Sequence variants of a minibinder against ChsH3

The binder covers a groove between two β-strands, together with the neighbouring helices, on the MaoC-like domain of the Mycobacterium tuberculosis enoyl-CoA hydratase ChsH3. It is a 91-residue minibinder whose N-terminal strand lies in the groove and whose three helices rest on the adjoining surface.

Target sequence: APERAPDLQVAMPILPQQALLYRLCGDRNPLHSDPEFAAAAGFPRPILHGLCTYGMTCKAIVDALLDSDATAVAGYGARFAGVAYPGETLTVNVWKDGRRLVASVVAPT

Starting binder sequence: QKLKVDPELYLLGDDEKEEKKFFKKVLKKLLKEMYYDIYGKENYKKIVKEIKEMGIKDKKDIKIMIRKGAEQKYQHYLVKFLEIFNKRFKN

Predicted structure:
């Protein structure tokens, strides 16, 4: 992430039931719903699907900066650095760099 | 602050109008597919069943959760839209 202050910060709340709703898209992996499975994988509770965070992040940026016009986007990608949990509120920090928007999605300290 | 995701977006230039027309056409087709993925008879029954299995039985609350599920489907379809575009324009 750039060292300068972000040009924009957007709050991105994750619903307590977000992962259960995301299962409706087809990914029924028990890592995201079963406390015992999550514990066996080393997590304190079920984690949010990475693709759910990915889609939510894209929409948050498009809504905040591109007037909800997804057709303004020529490319989108992300690196996953940590897991997100249902019920968290994440901060999306955005830096403008010409035709590139660089972002970081972080949990509060 | 703990980093979860490190995203990057690339924007269409103002001079890429033909690409924008193509993107609008693709997005329109995907949103039509999303509509049927939610409101197609068997899909709608599955969505309602899943919501009830969460313990939500009041009719008003079920409708609220269907709306939230539709929002989740839109985010999923947005990713599908971008996957198609990324493949076309990364090369």
């Amino acid at each position: 992430a750039p060292e300068r202050a972000p040009d924009l910060q957007v709050a991105m709340p994750i619903l307590p039931q977000q992962a259960l709703l995301y299962r409706l898209c087809g990914d029924r992996n028990p890592l995201h719903s079963d406390p015992e499975f999550a514990a066996a994988a080393g997590f304190p509770r079920p984690i949010l699907h990475g693709l759910c965070t990915y889609g939510m992040t894209c929409k948050a940026i498009v809504d905040a900066l591109l007037d909800s016009d997804a057709t303004a986007v020529a490319g989108y990608g992300a690196r996953f650095a940590g897991v997100a949990y249902p019920g968290e509120t994440l901060t999306v920090n955005v830096w403008k760099d010409g035709r590139r928007l660089v972002a970081s999605v972080v949990a509060p300290t | 602050q703990k980093l979860k995701v490190d995203p990057e977006l690339y924007l269409l230039g103002d001079d890429e109008k033909e690409e924008k027309k193509f993107f609008k056409k693709v997005l329109k087709k995907l949103l039509k597919e999303m509509y049927y993925d939610i409101y197609g008879k068997e899909n709608y029954k599955k969505i309602v069943k899943e919501i009830k299995e969460m313990g939500i039985k009041d009719k008003k609350d079920i409708k609220i959760m269907i709306r939230k599920g539709a929002e989740q489907k839109y985010q999923h379809y947005l990713v599908k839209f971008l996957e198609i575009f990324n493949k076309r324009f990364k090369n």

All structures and binding changes described here are computational predictions, not experimental observations. Each candidate is made from, and compared with, the best design so far.

Candidate 1. F23Y adds a hydroxyl to a ring in the binder's first helix that rests against target T71. Carrying F23Y, the binder forms a predicted interaction that roughly matches that of the starting design. The tyrosine keeps T71 and reaches target A74, apparently to little effect, and the mutation is not kept.

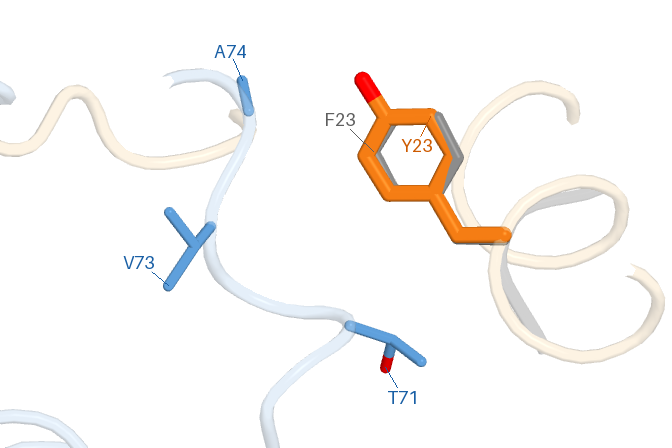
F23Y beside target T71, V73 and A74, with the old side chain gray, the new one orange and target residues blue. These views use one predicted model apiece and draw its polar contacts as dashes; the text follows the consensus of the predictions, so the two can differ.

Candidate 2. F23K replaces the same ring on target T71 with a flexible, positively charged side chain. The prediction is an improvement on the starting design. The lysine still touches T71 and hydrogen-bonds to the backbone of target V73, suggesting that this site rewards a donor able to reach an exposed carbonyl. F23K is carried forward.

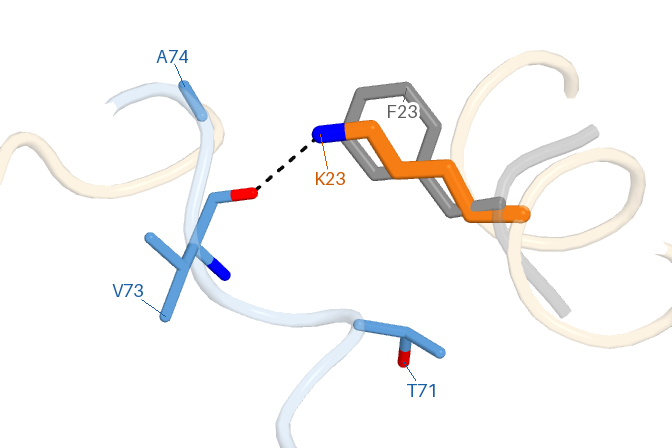
F23K with target T71, V73 and A74.

Candidate 3. K2L alters the start of the binder's strand, where lysine pairs with target A107 through its backbone. Following K2L, the modelled complex shows essentially unchanged binding. Leucine preserves the pairing, which needs no particular side chain, and adds contact with target T109. The binder keeps K2.

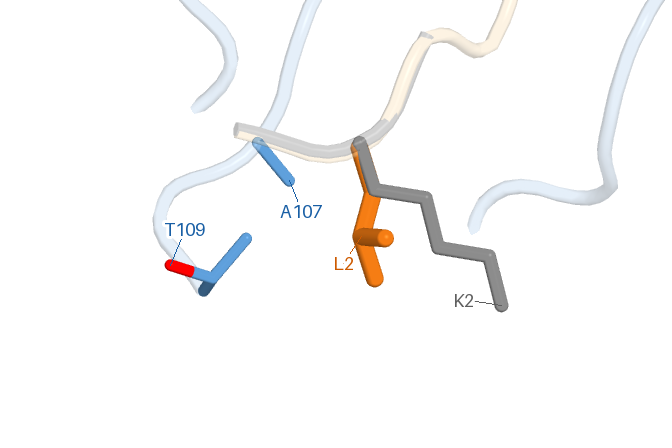
K2L with target A107 and T109.

Candidate 4. P7A removes a strand proline touching target T57, A103, S104 and V105, while N86Q lengthens a third-helix residue hydrogen-bonded to the backbone of target Y76. Per the model, the pair probably does not alter affinity. Alanine retains backbone pairing with A103 and meets target A78, and glutamine adds a hydrogen bond to target Y54. Gains and losses may cancel, and neither mutation is kept.

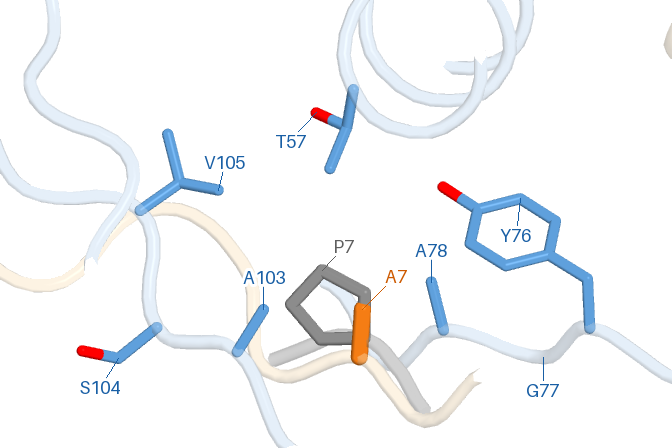
P7A among target T57, A78, A103, S104 and V105.

Candidate 5. P7F puts an aromatic ring in place of that proline, beside target T57 and V105. Carrying P7F, the binder is expected to bind about as well as the best design so far. The ring reaches target Y54, C58, I61 and A78, so there seems to be room, though the contacts do not explain why filling it brings no gain. The proline stays.

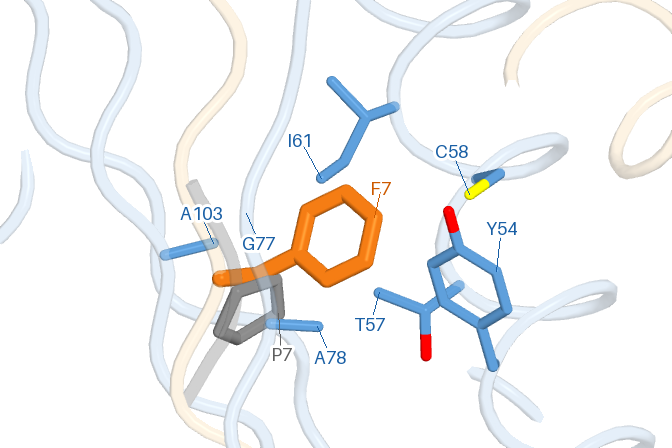
P7F among target Y54, T57, C58, I61 and A78.

Candidate 6. Y10L changes a strand tyrosine that lies against target R100 and pairs with the backbone of target A74 and G75. The computed result is a probable regression from the best design so far. Leucine keeps the pairing but touches target A74 and R99 instead of R100. An aromatic face may suit that arginine better, and the tyrosine is retained.

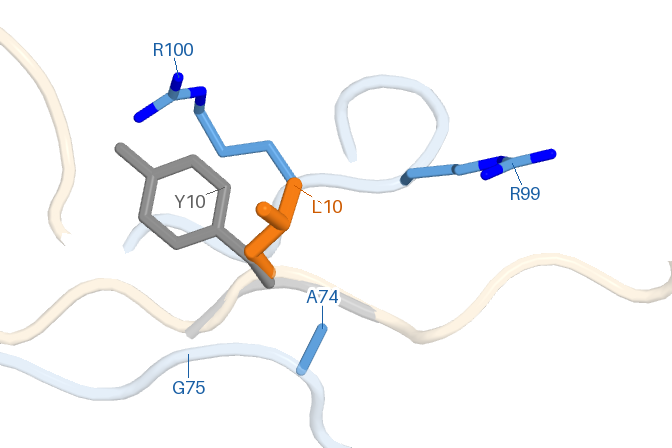
Y10L with target A74, G75, R99 and R100.

Candidate 7. K23R changes the lysine bonded to the backbone of target V73, and Q72V replaces a third-helix glutamine that hydrogen-bonds to target Q18 and touches L21 and Y22. Following both mutations, the complex shows improved predicted binding. Arginine bonds to the backbone of target A74 as well as V73, while valine gives up Q18 but stays against L21 and Y22. Either the broader hydrogen bonding or the more nonpolar contact could be responsible. Both mutations are carried forward.

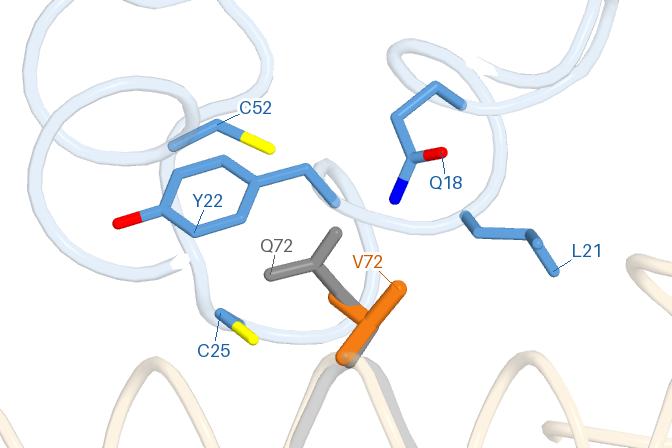
Q72V with target Q18, L21, Y22 and C25.

Candidate 8. F85V shrinks a third-helix residue that now only grazes target A74. Per the model, F85V probably boosts affinity slightly. Valine makes only glancing contact with target V73 and A74, so its own contacts do not explain the gain. Small adjustments elsewhere may contribute, as binder P7 meets target Y76 and binder K20 hydrogen-bonds to target T71. F85V is carried forward.

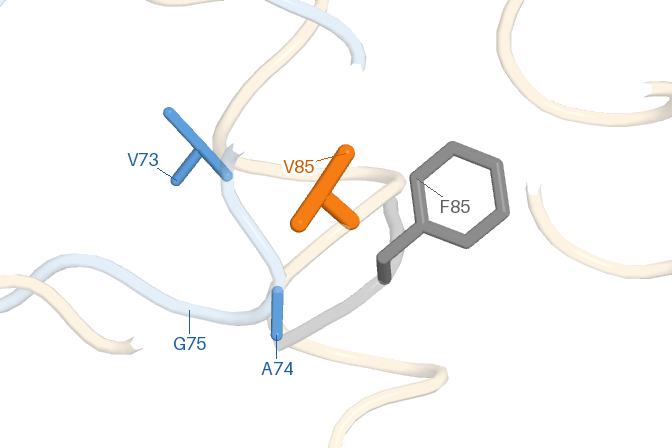
F85V with target V73, A74 and G75.

Candidate 9. K4P replaces a strand lysine whose backbone pairs with target A81, G82 and V105, and whose side chain touches target V83 and L90 and forms a salt bridge with E88. Carrying K4P, the binder forms a weaker predicted interaction than the best design so far. Proline sits against target T53, and binder Q1 moves over to target G82 and V83. Lacking an amide hydrogen, proline probably cannot sustain the original pairing. It is not kept.

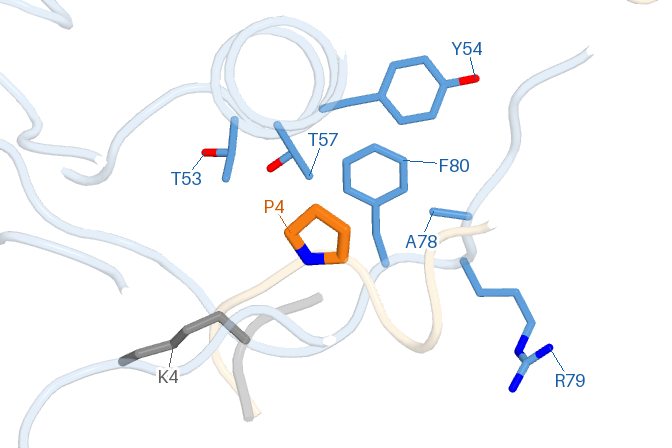
K4P near target T53, Y54, R79 and F80, with the old binder laid onto the new pose.

Candidate 10. Y10S removes the ring lying against target R100, and F89M changes a residue in the binder's C-terminal loop that touches target A74 and G75. The prediction is a regression from the best design so far. Serine adds a hydrogen bond to the G75 backbone but leaves R100, and methionine touches only G75. Loss of the tyrosine ring would fit candidate 6, although the two mutations are not separated here. Neither is kept.

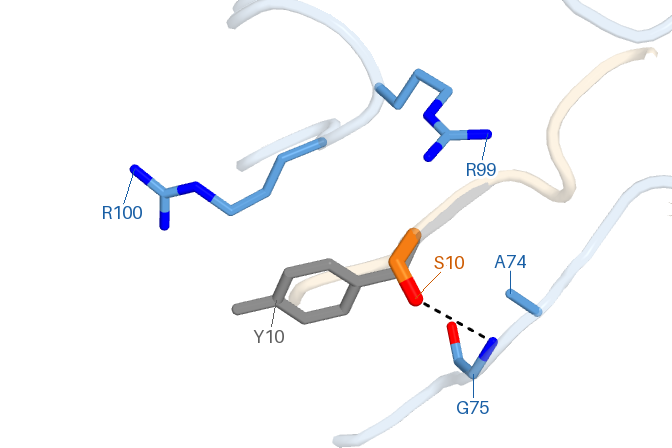
Y10S with target A74, G75, R99 and R100.

Candidate 11. Q1G strips the binder's first side chain, which rests on target V106, and P7V replaces the proline touching target T57, Y76, A103 and V105. Following these mutations, computed binding is about unchanged. Glycine only brushes target V106 through T109, while valine keeps most of the proline's neighbours and trades V105 for target A78. Both positions appear tolerant, and neither mutation is adopted.

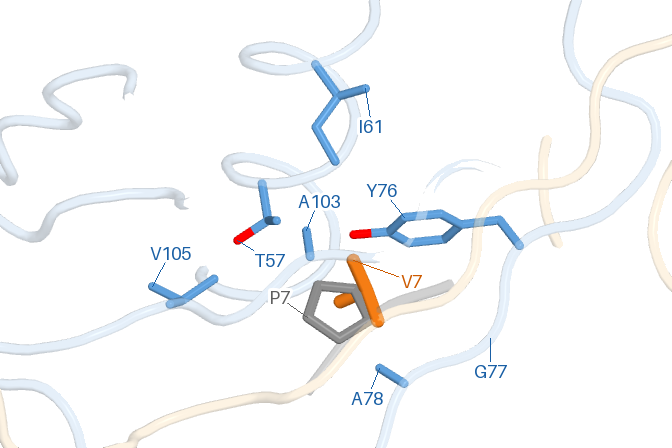
P7V among target T57, Y76, A78, A103 and V105.

Candidate 12. M54F alters a second-helix methionine lying across target Q17, L20 and L21. Per the model, M54F probably does not alter affinity. Phenylalanine covers the same residues, suggesting that either nonpolar side chain serves this patch. The methionine stays.

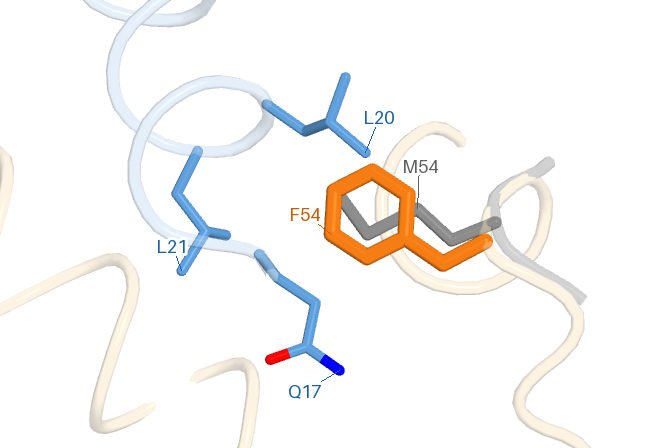
M54F with target Q17, L20 and L21.

Candidate 13. Q75E and H76I change neighbours in the third helix, where glutamine touches target M56 and K59, and histidine touches target C25 and hydrogen-bonds to Y22. Carrying both, the binder is predicted to roughly match the best design so far. Glutamate adds target G55 but forms no salt bridge with K59, and isoleucine lies against Y22 and C25 without the hydrogen bond. Preserved packing may be sufficient here. Neither is kept.

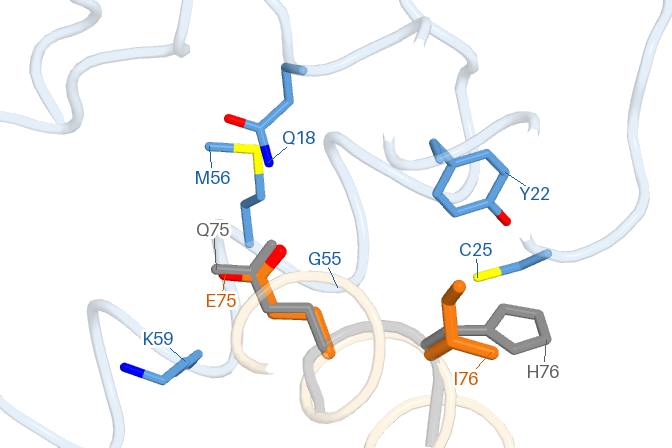
Q75E and H76I with target Y22, C25, G55, M56 and K59.

Candidate 14. K4A truncates the strand lysine that reaches target V83, E88 and L90. The computed result is no appreciable change from the best design so far. Alanine loses those side-chain contacts but holds the backbone pairing with target A81, G82 and V105, which implies that the pairing matters more than the salt bridge. The lysine is retained.

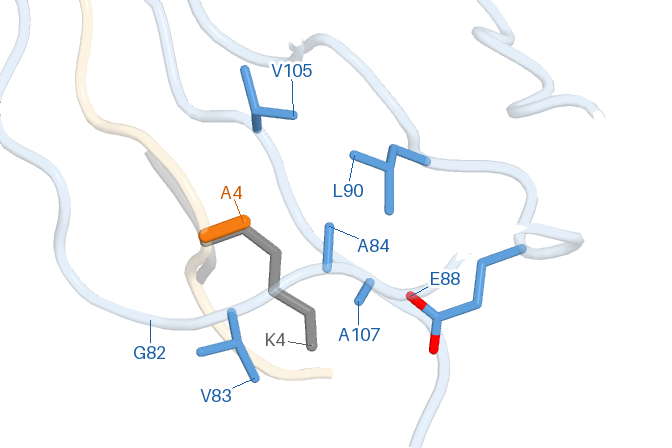
K4A with target G82, V83, E88, L90 and V105.

Candidate 15. K73W replaces a third-helix lysine that touches target L24 and C25 and hydrogen-bonds to the L24 backbone. Following K73W, the modelled complex shows much the same binding. Tryptophan keeps both neighbours and bonds to the backbone of target L21 instead, plausibly an even exchange. It is not adopted.

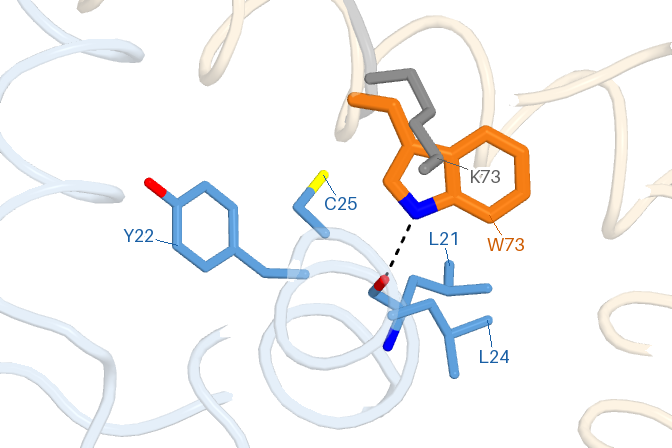
K73W with target L21, Y22, L24 and C25.

Candidate 16. L3F enlarges a strand leucine in contact with target A81 and S104. Per the model, L3F probably leaves affinity as it is. The ring lies among a different set of target residues, including T53, V83, L90 and V105, while binder K2 and K4 lose some hydrogen bonding to the target backbone. The new packing may offset that loss. The leucine stays.

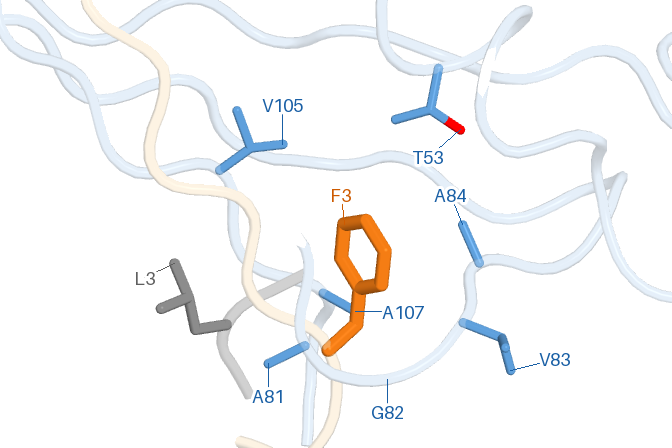
L3F among target T53, A81, V83, V105 and A107.

Candidate 17. K4W puts a bulky ring in place of the lysine paired with target A81, G82 and V105. Carrying K4W, the binder is expected to bind more weakly than the best design so far. Tryptophan loses that pairing and lodges near target T53, Y54 and F80, while binder L3 pairs with A81 instead. As with proline, displacement of the strand's first residues is the likely cost. The mutation is not kept.

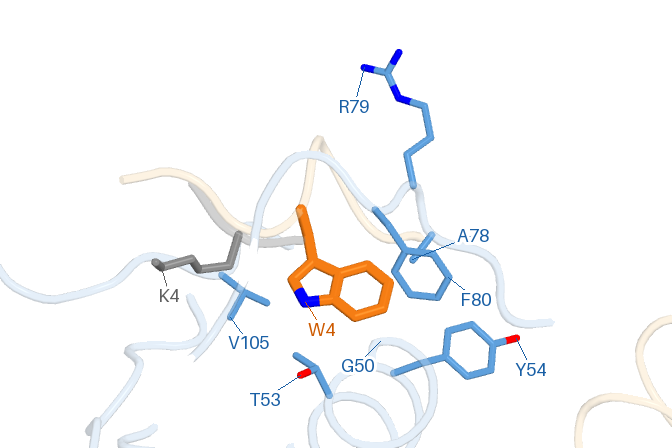
K4W among target T53, Y54, A78, R79, F80 and V105.

Candidate 18. L9W enlarges a strand leucine nestled among target I61, V73, Y76 and L101. The prediction is a large regression from the best design so far. Tryptophan additionally reaches target T57, C58 and V62, and binder P7 loses contact with T57. The ring probably overfills a pocket suited to leucine, so touching more residues need not mean fitting better. The leucine is retained.

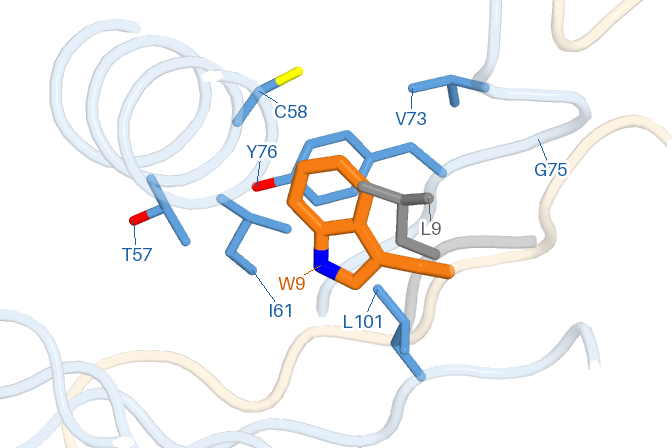
L9W among target T57, C58, I61, V73, Y76 and L101.

The best design overall is candidate 8, which differs from the start by F23R, Q72V and F85V. Its predicted binding is far better than that of the starting design, and its interface is modelled with confidence.

Final binder sequence: QKLKVDPELYLLGDDEKEEKKFRKKVLKKLLKEMYYDIYGKENYKKIVKEIKEMGIKDKKDIKIMIRKGAEVKYQHYLVKFLEIVNKRFKN

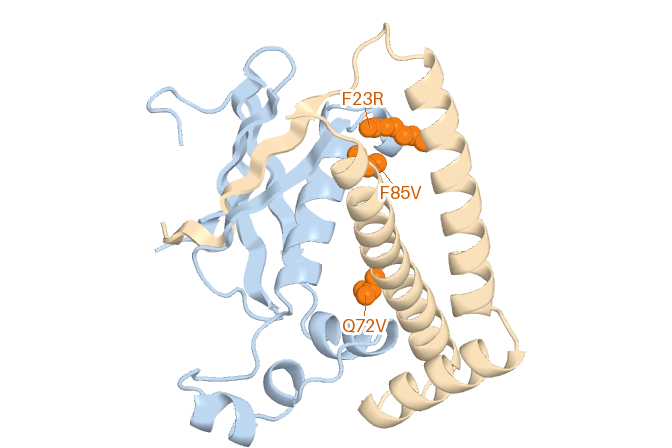
The whole final complex, with the target pale blue, the binder pale orange and the side chains that differ from the start as orange spheres.

For this target, the predictions favor a binder strand, residues 2 to 11, that pairs through its backbone with both edges of the groove. Binder position 9 is best served by a leucine-sized nonpolar side chain, and position 10 probably by an aromatic ring against target R100. Position 4 needs a residue that preserves the pairing, as lysine and alanine do, whereas positions 2, 3 and 7 accept the nonpolar replacements tried.

On the binder's helices, the predictions favor a long, positively charged hydrogen-bond donor at position 23, facing the target backbone around V73 and A74. Valine at binder position 72, against target L21 and Y22, is supported only in combination with arginine at 23, and valine is slightly preferred to phenylalanine at 85. Larger rings at 54 and 73 bring no predicted gain. The changes to avoid are proline or tryptophan at binder position 4, probably loss of the ring at 10, and above all tryptophan at 9.